# Sequence changes in a minibinder designed against EIIAB-Man

The target is EIIAB-Man from Cardiobacteriaceae, possibly a single domain of it.

Target sequence: MIHLIICGHGQIADGLLSGLKLLAGEVNACHSLNFPEGMSSESLAQSLRNIVAACQDKPILIFTDIMGGTPFRQAALIANERPDCEIISGMNLPMLIEAVMERDEAENVADFAENLVQNTRDSIARYSALLQSRIKNNPVVIDDDGI

Starting binder sequence: PTMKERVDSLLAAADELQRKDLDPAVRLTVKLAKGLVKKLARDHKEDTPVVRQRLSMYQDMIDFSFMVS

This is the structural model for those sequences.
């Protein structure tokens, strides 16, 4: 089973885990780590390494918010040290739900992460664009002026 | 309607939506709702307030998906 780690700025990791549990109920092997005001990069790194150590030899997928941010950079140092550790930036709740539902079928964490990224990129939408697509599929006939 | 009837109805509706040519965002929403309904049915056997709240959340996802498809 791939272990999931949610790590981001402020309280975003706890917030996302809370939403994930509201929607999906009980979720195992899924850890949250916040990077709030006042926490040093060194303290974050130690906390992240403690969670990773508790995962033992299991594959790990680390979800982060901003690419290149402190959580991402600390996760990258860990991923450089072990082959069964992958990182995603730009996480959201649909991505996390998909991860929980699909991880038991995954054989490779990097391929699993790539699929999550692709599905998430395709799933971000603007409301009025969805309505415009519906109108195109059910066009409104406008009576022209006889031209 | 019973918990089982709501679950069966949501799964049937999700299956109907999945046969359509959907916007990618709608396609993911339907996939997630279907998976969440299945997980709920495995994890719970009784019609509790928590079950009712979750089914309503999944129903909202499916209803919106029909509206825009």

All structures and effects described here come from computation rather than experiment.

## Round 1: Lys31Asn

Lys31Asn makes the modelled interaction much weaker, and the parent sequence is kept. From the binder's second helix, Lys31 forms salt bridges with target Glu98 and Glu102. Asparagine is shorter and uncharged and makes no lasting contact with the target, so the loss of this charge pairing is the likely cause.

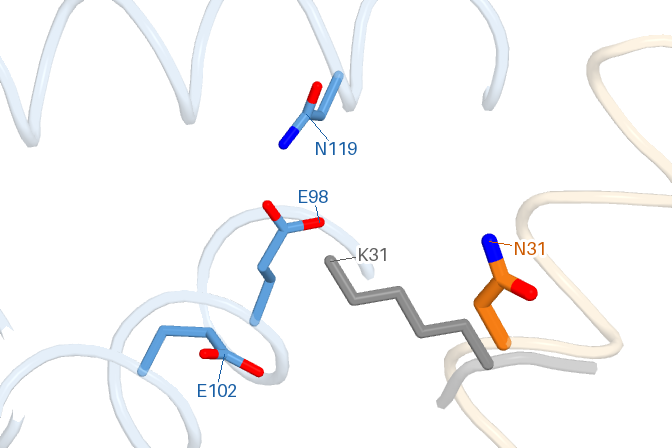
Lys31Asn near target Glu98, Glu102 and Asn119, with the old side chain in gray, the new one in orange and target residues in blue. Dashes in these pictures mark polar contacts in a single prediction; the description keeps to bonds found in a majority of the models.

## Round 2: Arg54Trp

With Arg54Trp, the binder is predicted to bind far worse, so the change is dropped. Arg54, in the third helix, hydrogen-bonds to the backbone of target Leu22. Tryptophan also bonds to that backbone and adds contact with target Gly25, but binder Met57 loses contact with target Leu23. A hydrogen bond alone appears insufficient: arginine's charge or flexibility may also matter.

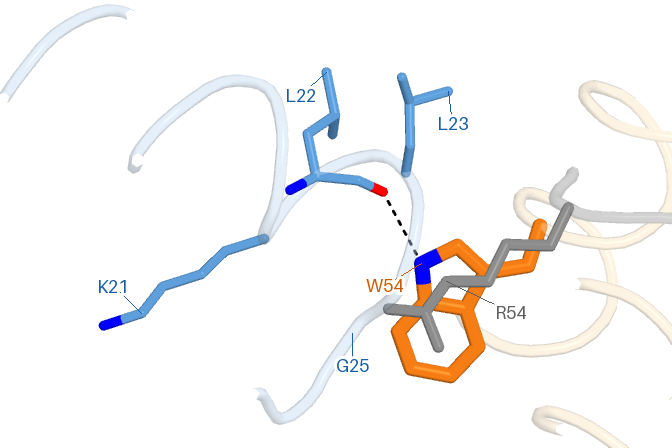
Arg54Trp with target Lys21, Leu22, Leu23 and Gly25.

## Round 3: Leu32Phe

Predicted binding is reduced by Leu32Phe, and the parent sequence stands. Leu32, in the second helix, lies against target Pro94, Ile97, Glu98 and Met101. Phenylalanine keeps all but Met101. Nearby, binder Lys31 loses its salt bridge to target Glu98, and binder Leu36 loses contact with target Ile97. The ring seems too bulky to fit without disturbing its neighbours.

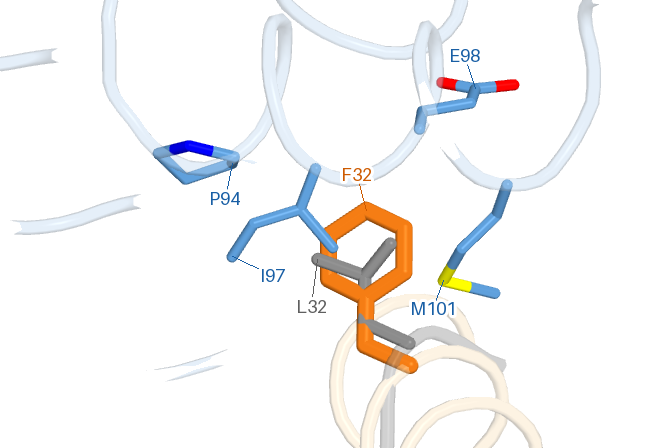
Leu32Phe with target Pro94, Ile97, Glu98 and Met101.

## Round 4: Ala25Ser

Ala25Ser leaves predicted binding essentially unchanged and is not adopted. Ala25, early in the second helix, rests against target Ser123, whereas serine only grazes target Asp122, Ala125 and Leu130. Both side chains are small, which may explain why the exchange is tolerated.

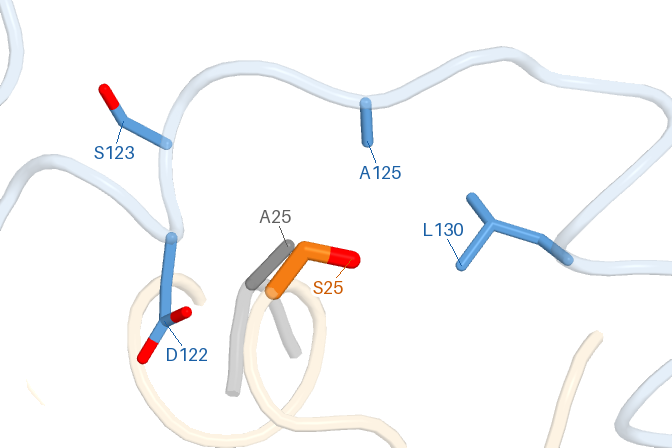
Ala25Ser with target Asp122, Ser123, Ala125 and Leu130.

## Round 5: Leu36Met and Met57Glu

The modelled interaction gets weaker when Leu36Met and Met57Glu are made together, and neither is kept. In the second helix, Met36 retains leucine's contacts with target Ala24 and Ile97 and adds Leu23 and Met101. Binder Lys31 and Lys39 also gain packing against target Glu102 and Met101, respectively.

In the third helix, Met57 lies against target Leu22 and Leu23, but Glu57 only brushes Leu23. A carboxylate beside two leucines could plausibly outweigh the gains, although neither change is tested alone.

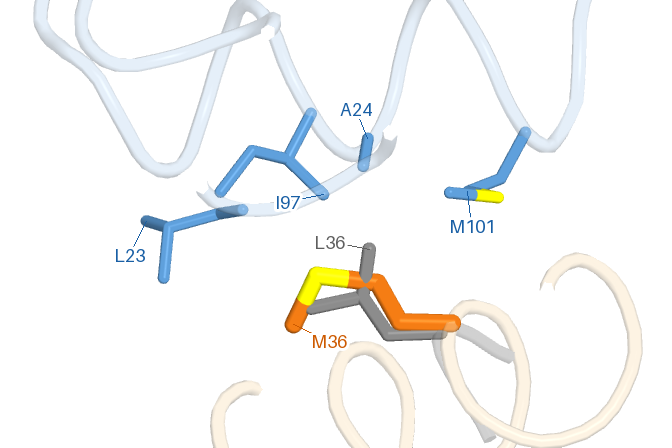
Leu36Met with target Leu23, Ala24, Ile97 and Met101.

## Round 6: Lys31Leu and Leu32Phe

Combining Lys31Leu with Leu32Phe greatly reduces predicted binding, and the parent sequence is retained. Leu31 has no lasting target contact in place of the salt bridges to Glu98 and Glu102, and Phe32 again misses target Met101. New contacts from binder Leu28 to target Asn119 and Asp122, and from binder Leu36 to target Met101, do not compensate. The drop exceeds that of Leu32Phe alone, again suggesting that the charge at position 31 matters.

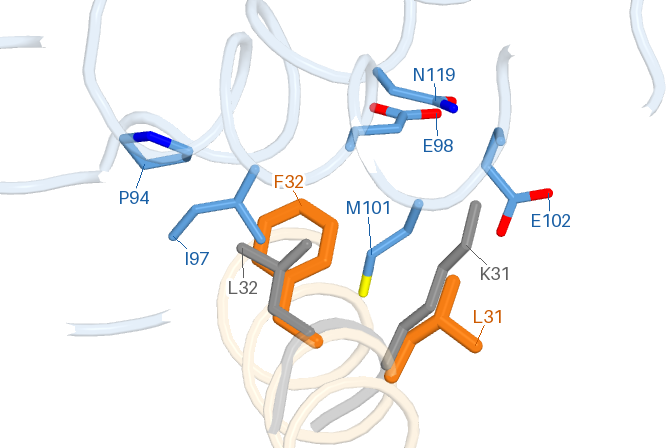
Lys31Leu and Leu32Phe with target Pro94, Ile97, Glu98, Met101, Glu102 and Asn119.

## Round 7: Val68Ile

Val68Ile makes no appreciable difference to predicted binding and is not carried forward. At the end of the third helix, Val68 lightly touches target Leu131 and Arg134. The larger isoleucine settles against target Leu130 and Leu131, but extra hydrophobic contact so near the binder's terminus seems to add little.

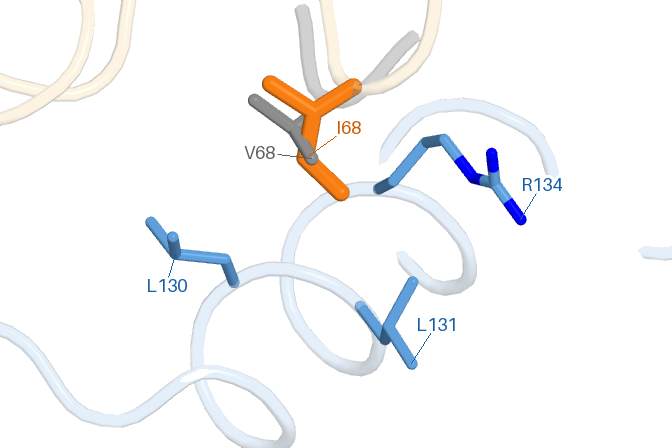
Val68Ile with target Leu130, Leu131 and Arg134.

## Round 8: Asp23Ile

The Asp23Ile variant is predicted to bind worse and is set aside. Position 23 lies in the loop before the binder's second helix, and both aspartate and isoleucine contact target Leu130, so the contacts do not explain the result. One possibility is that isoleucine, which branches close to the backbone, suits this loop poorly.

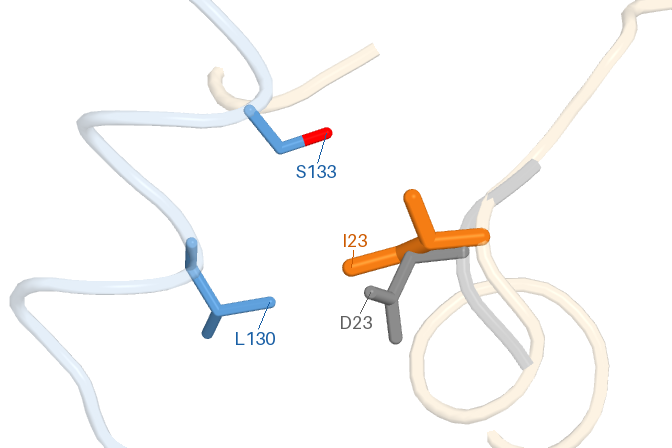
Asp23Ile with target Leu130 and Ser133.

## Round 9: Gln53Lys

Predicted binding stays about the same with Gln53Lys, leaving the parent sequence in place. Gln53, in the third helix, only skims target Leu22, and lysine makes no persistent target contact. At this peripheral position there appears to be little to lose, and the new charge finds no partner on the target.

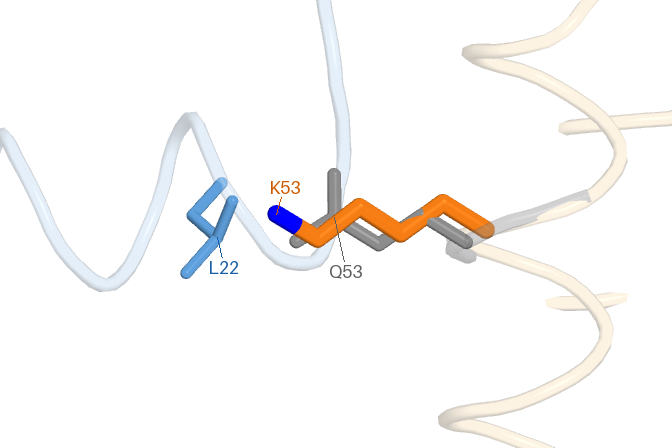
Gln53Lys with target Leu22.

## Round 10: Leu28Phe and Gly35Ala

Together, Leu28Phe and Gly35Ala leave the modelled interaction about as strong as before, and neither is adopted. Both lie in the second helix. Leu28 contacts target Ser123, while Phe28 also reaches Pro94, Glu98, Asn119, Thr120 and Asp122. Ala35, like glycine, only grazes target Met101, although binder Leu36 and Lys39 gain contact with that residue. The ring's new partners are mostly polar, which may be why broader contact brings no net benefit.

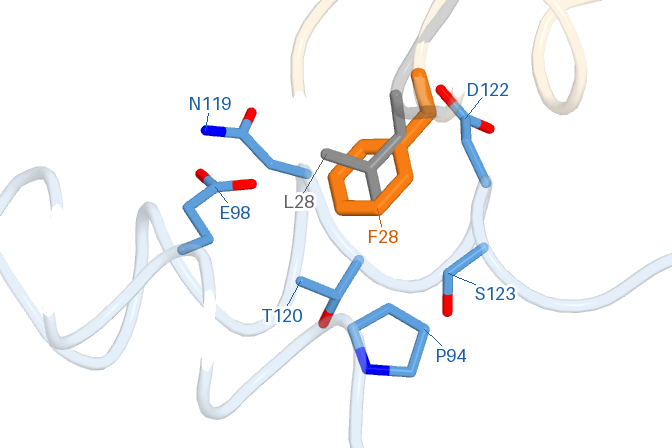
Leu28Phe with target Pro94, Glu98, Asn119, Thr120, Asp122 and Ser123.

## Round 11: Arg27Gln and Arg54Leu

Arg27Gln with Arg54Leu weakens the modelled interaction, so the parent sequence continues. Position 27, in the second helix, makes no sustained target contact with either side chain. Leu54 cannot offer arginine's side-chain hydrogen bond to the backbone of target Leu22 and only brushes Leu22 and Leu23. This is the likelier source of the loss, but both changes remove a positive charge and their effects cannot be separated.

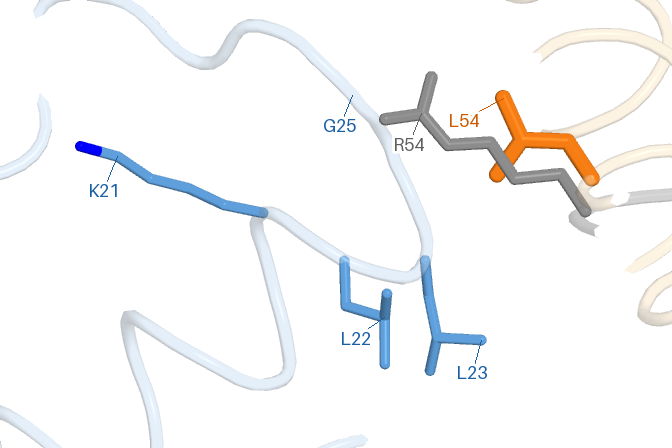
Arg54Leu with target Lys21, Leu22, Leu23 and Gly25.

## Round 12: Asp23Gly

After Asp23Gly, predicted binding is virtually unchanged, and the change is not retained. Glycine gives up the loop residue's contact with target Leu130 at no evident cost. Aspartate therefore seems to contribute little, as might be expected of a carboxylate against a leucine.

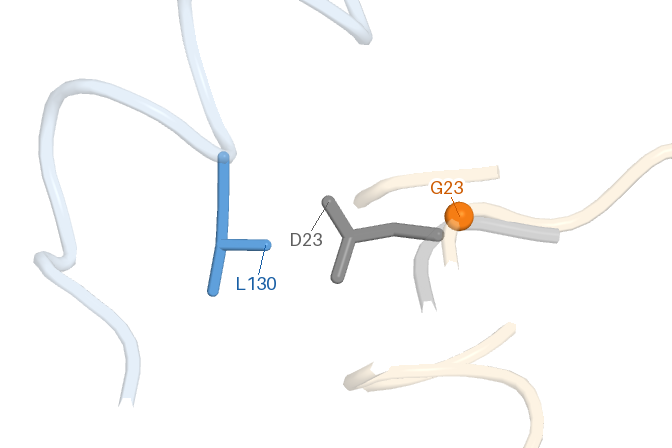
Asp23Gly with target Leu130.

## Round 13: Asp23His

Asp23His improves predicted binding, and this variant becomes the parent sequence. Histidine keeps the contact with target Leu130, and binder Val26, in the second helix, now meets that leucine too. A flat, largely neutral ring may cover Leu130 better while allowing Val26 to approach. Removing the negative charge is unlikely to be the whole explanation, since neither glycine nor isoleucine helps.

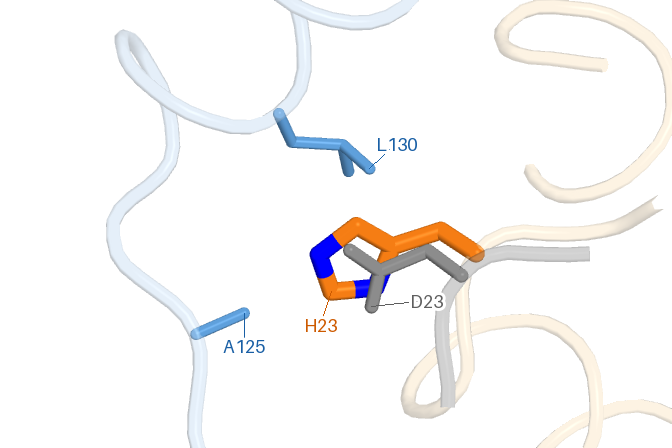
Asp23His with target Ala125 and Leu130.

## Round 14: Gly35Leu

The modelled interaction gets stronger with Gly35Leu, which joins His23 in the parent sequence. Gly35 hardly reaches target Met101, whereas leucine lies against both Met101 and Glu102. It probably fills space left open between the binder's second helix and the target helix, and leucine also favors helical structure more than glycine does. Alanine, tried alongside Leu28Phe, appears too short to fill this space.

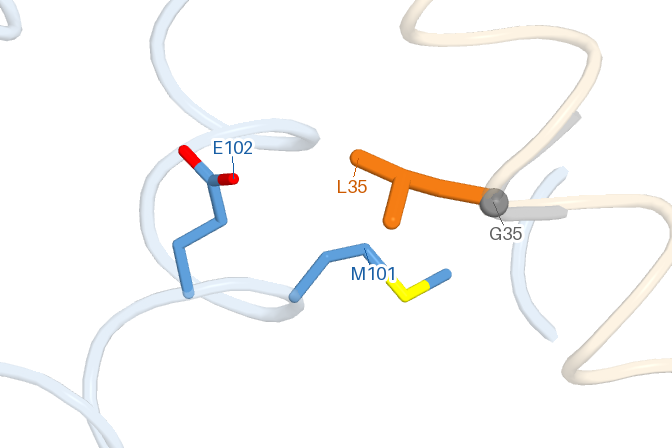
Gly35Leu with target Met101 and Glu102.

## Round 15: Asp43Glu and Gln53Leu

A binder carrying Asp43Glu and Gln53Leu is predicted to bind better, and both changes enter the parent sequence. Asp43, late in the second helix, has no stable target contact, while the longer glutamate just reaches target Ala24 and Glu26. Leu53, like glutamine, only skims target Leu22. These faint contacts do not explain the gain. Both new residues are good helix formers, which might help, but neither can be credited individually.

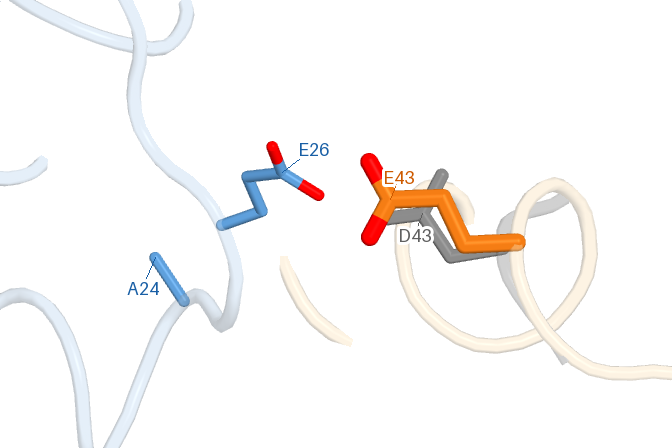
Asp43Glu with target Ala24 and Glu26.

## Round 16: Arg54Tyr

Predicted binding is sharply reduced by Arg54Tyr, and the parent sequence is kept. Tyrosine loses the hydrogen bond to the backbone of target Leu22 and only brushes target Lys21, Leu22, Leu23 and Gly25. Taken with the tryptophan and leucine variants, this suggests that the site prefers a long, flexible, positively charged donor. Arginine would suit exposed backbone carbonyls where the target helix gives way to a loop.

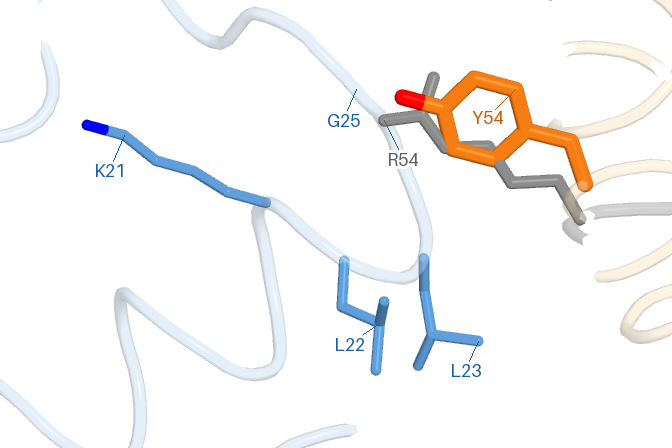
Arg54Tyr with target Lys21, Leu22, Leu23 and Gly25.

## Final design

The best design is the parent sequence from round 15, carrying Asp23His, Gly35Leu, Asp43Glu and Gln53Leu. It is predicted to bind far better than the starting binder, and its interface is modelled with confidence.

Final binder sequence: PTMKERVDSLLAAADELQRKDLHPAVRLTVKLAKLLVKKLAREHKEDTPVVRLRLSMYQDMIDFSFMVS

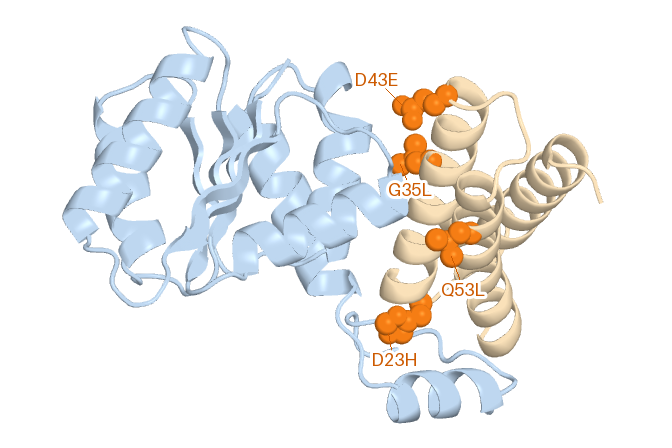
The final complex, with the target in pale blue, the binder in pale orange and side chains that differ from the start as orange spheres.

## What the predictions favor against this target

The predictions most clearly favor two positive residues on the binder: Lys31, paired with target Glu98 and Glu102, and Arg54, bonded to the backbone of target Leu22. Between these sites they favor aliphatic side chains, with binder Leu32, Leu35 and Leu36 together covering target Ala24, Pro94, Ile97, Glu98 and Met101. Binder Met57 covers target Leu22 and Leu23 and is probably best kept nonpolar. At target Leu130, the preferred arrangement is binder His23 supported by Val26. Glu43 and Leu53 are favored as a pair, for reasons that remain unclear.

The final model also has hydrogen bonds from binder Lys39 to the target backbone at Ala24 and Glu26, from binder Tyr58 to the backbone of target Leu23, and from the backbone of binder Met67 to target Arg134. Binder Phe64 lies against target Tyr127 and Leu130. These binder positions are never varied, so their importance is untested.

The predictions argue against removing the charge at binder position 31 or 54, placing an aromatic ring at 32 or 54, and putting isoleucine at 23. More contact is not enough in itself, as the variants with Phe28 and Ile68 show. The larger side chain that does help on its own at the main hydrophobic patch, Leu35, appears to fill an open space while leaving the neighbouring salt bridges intact.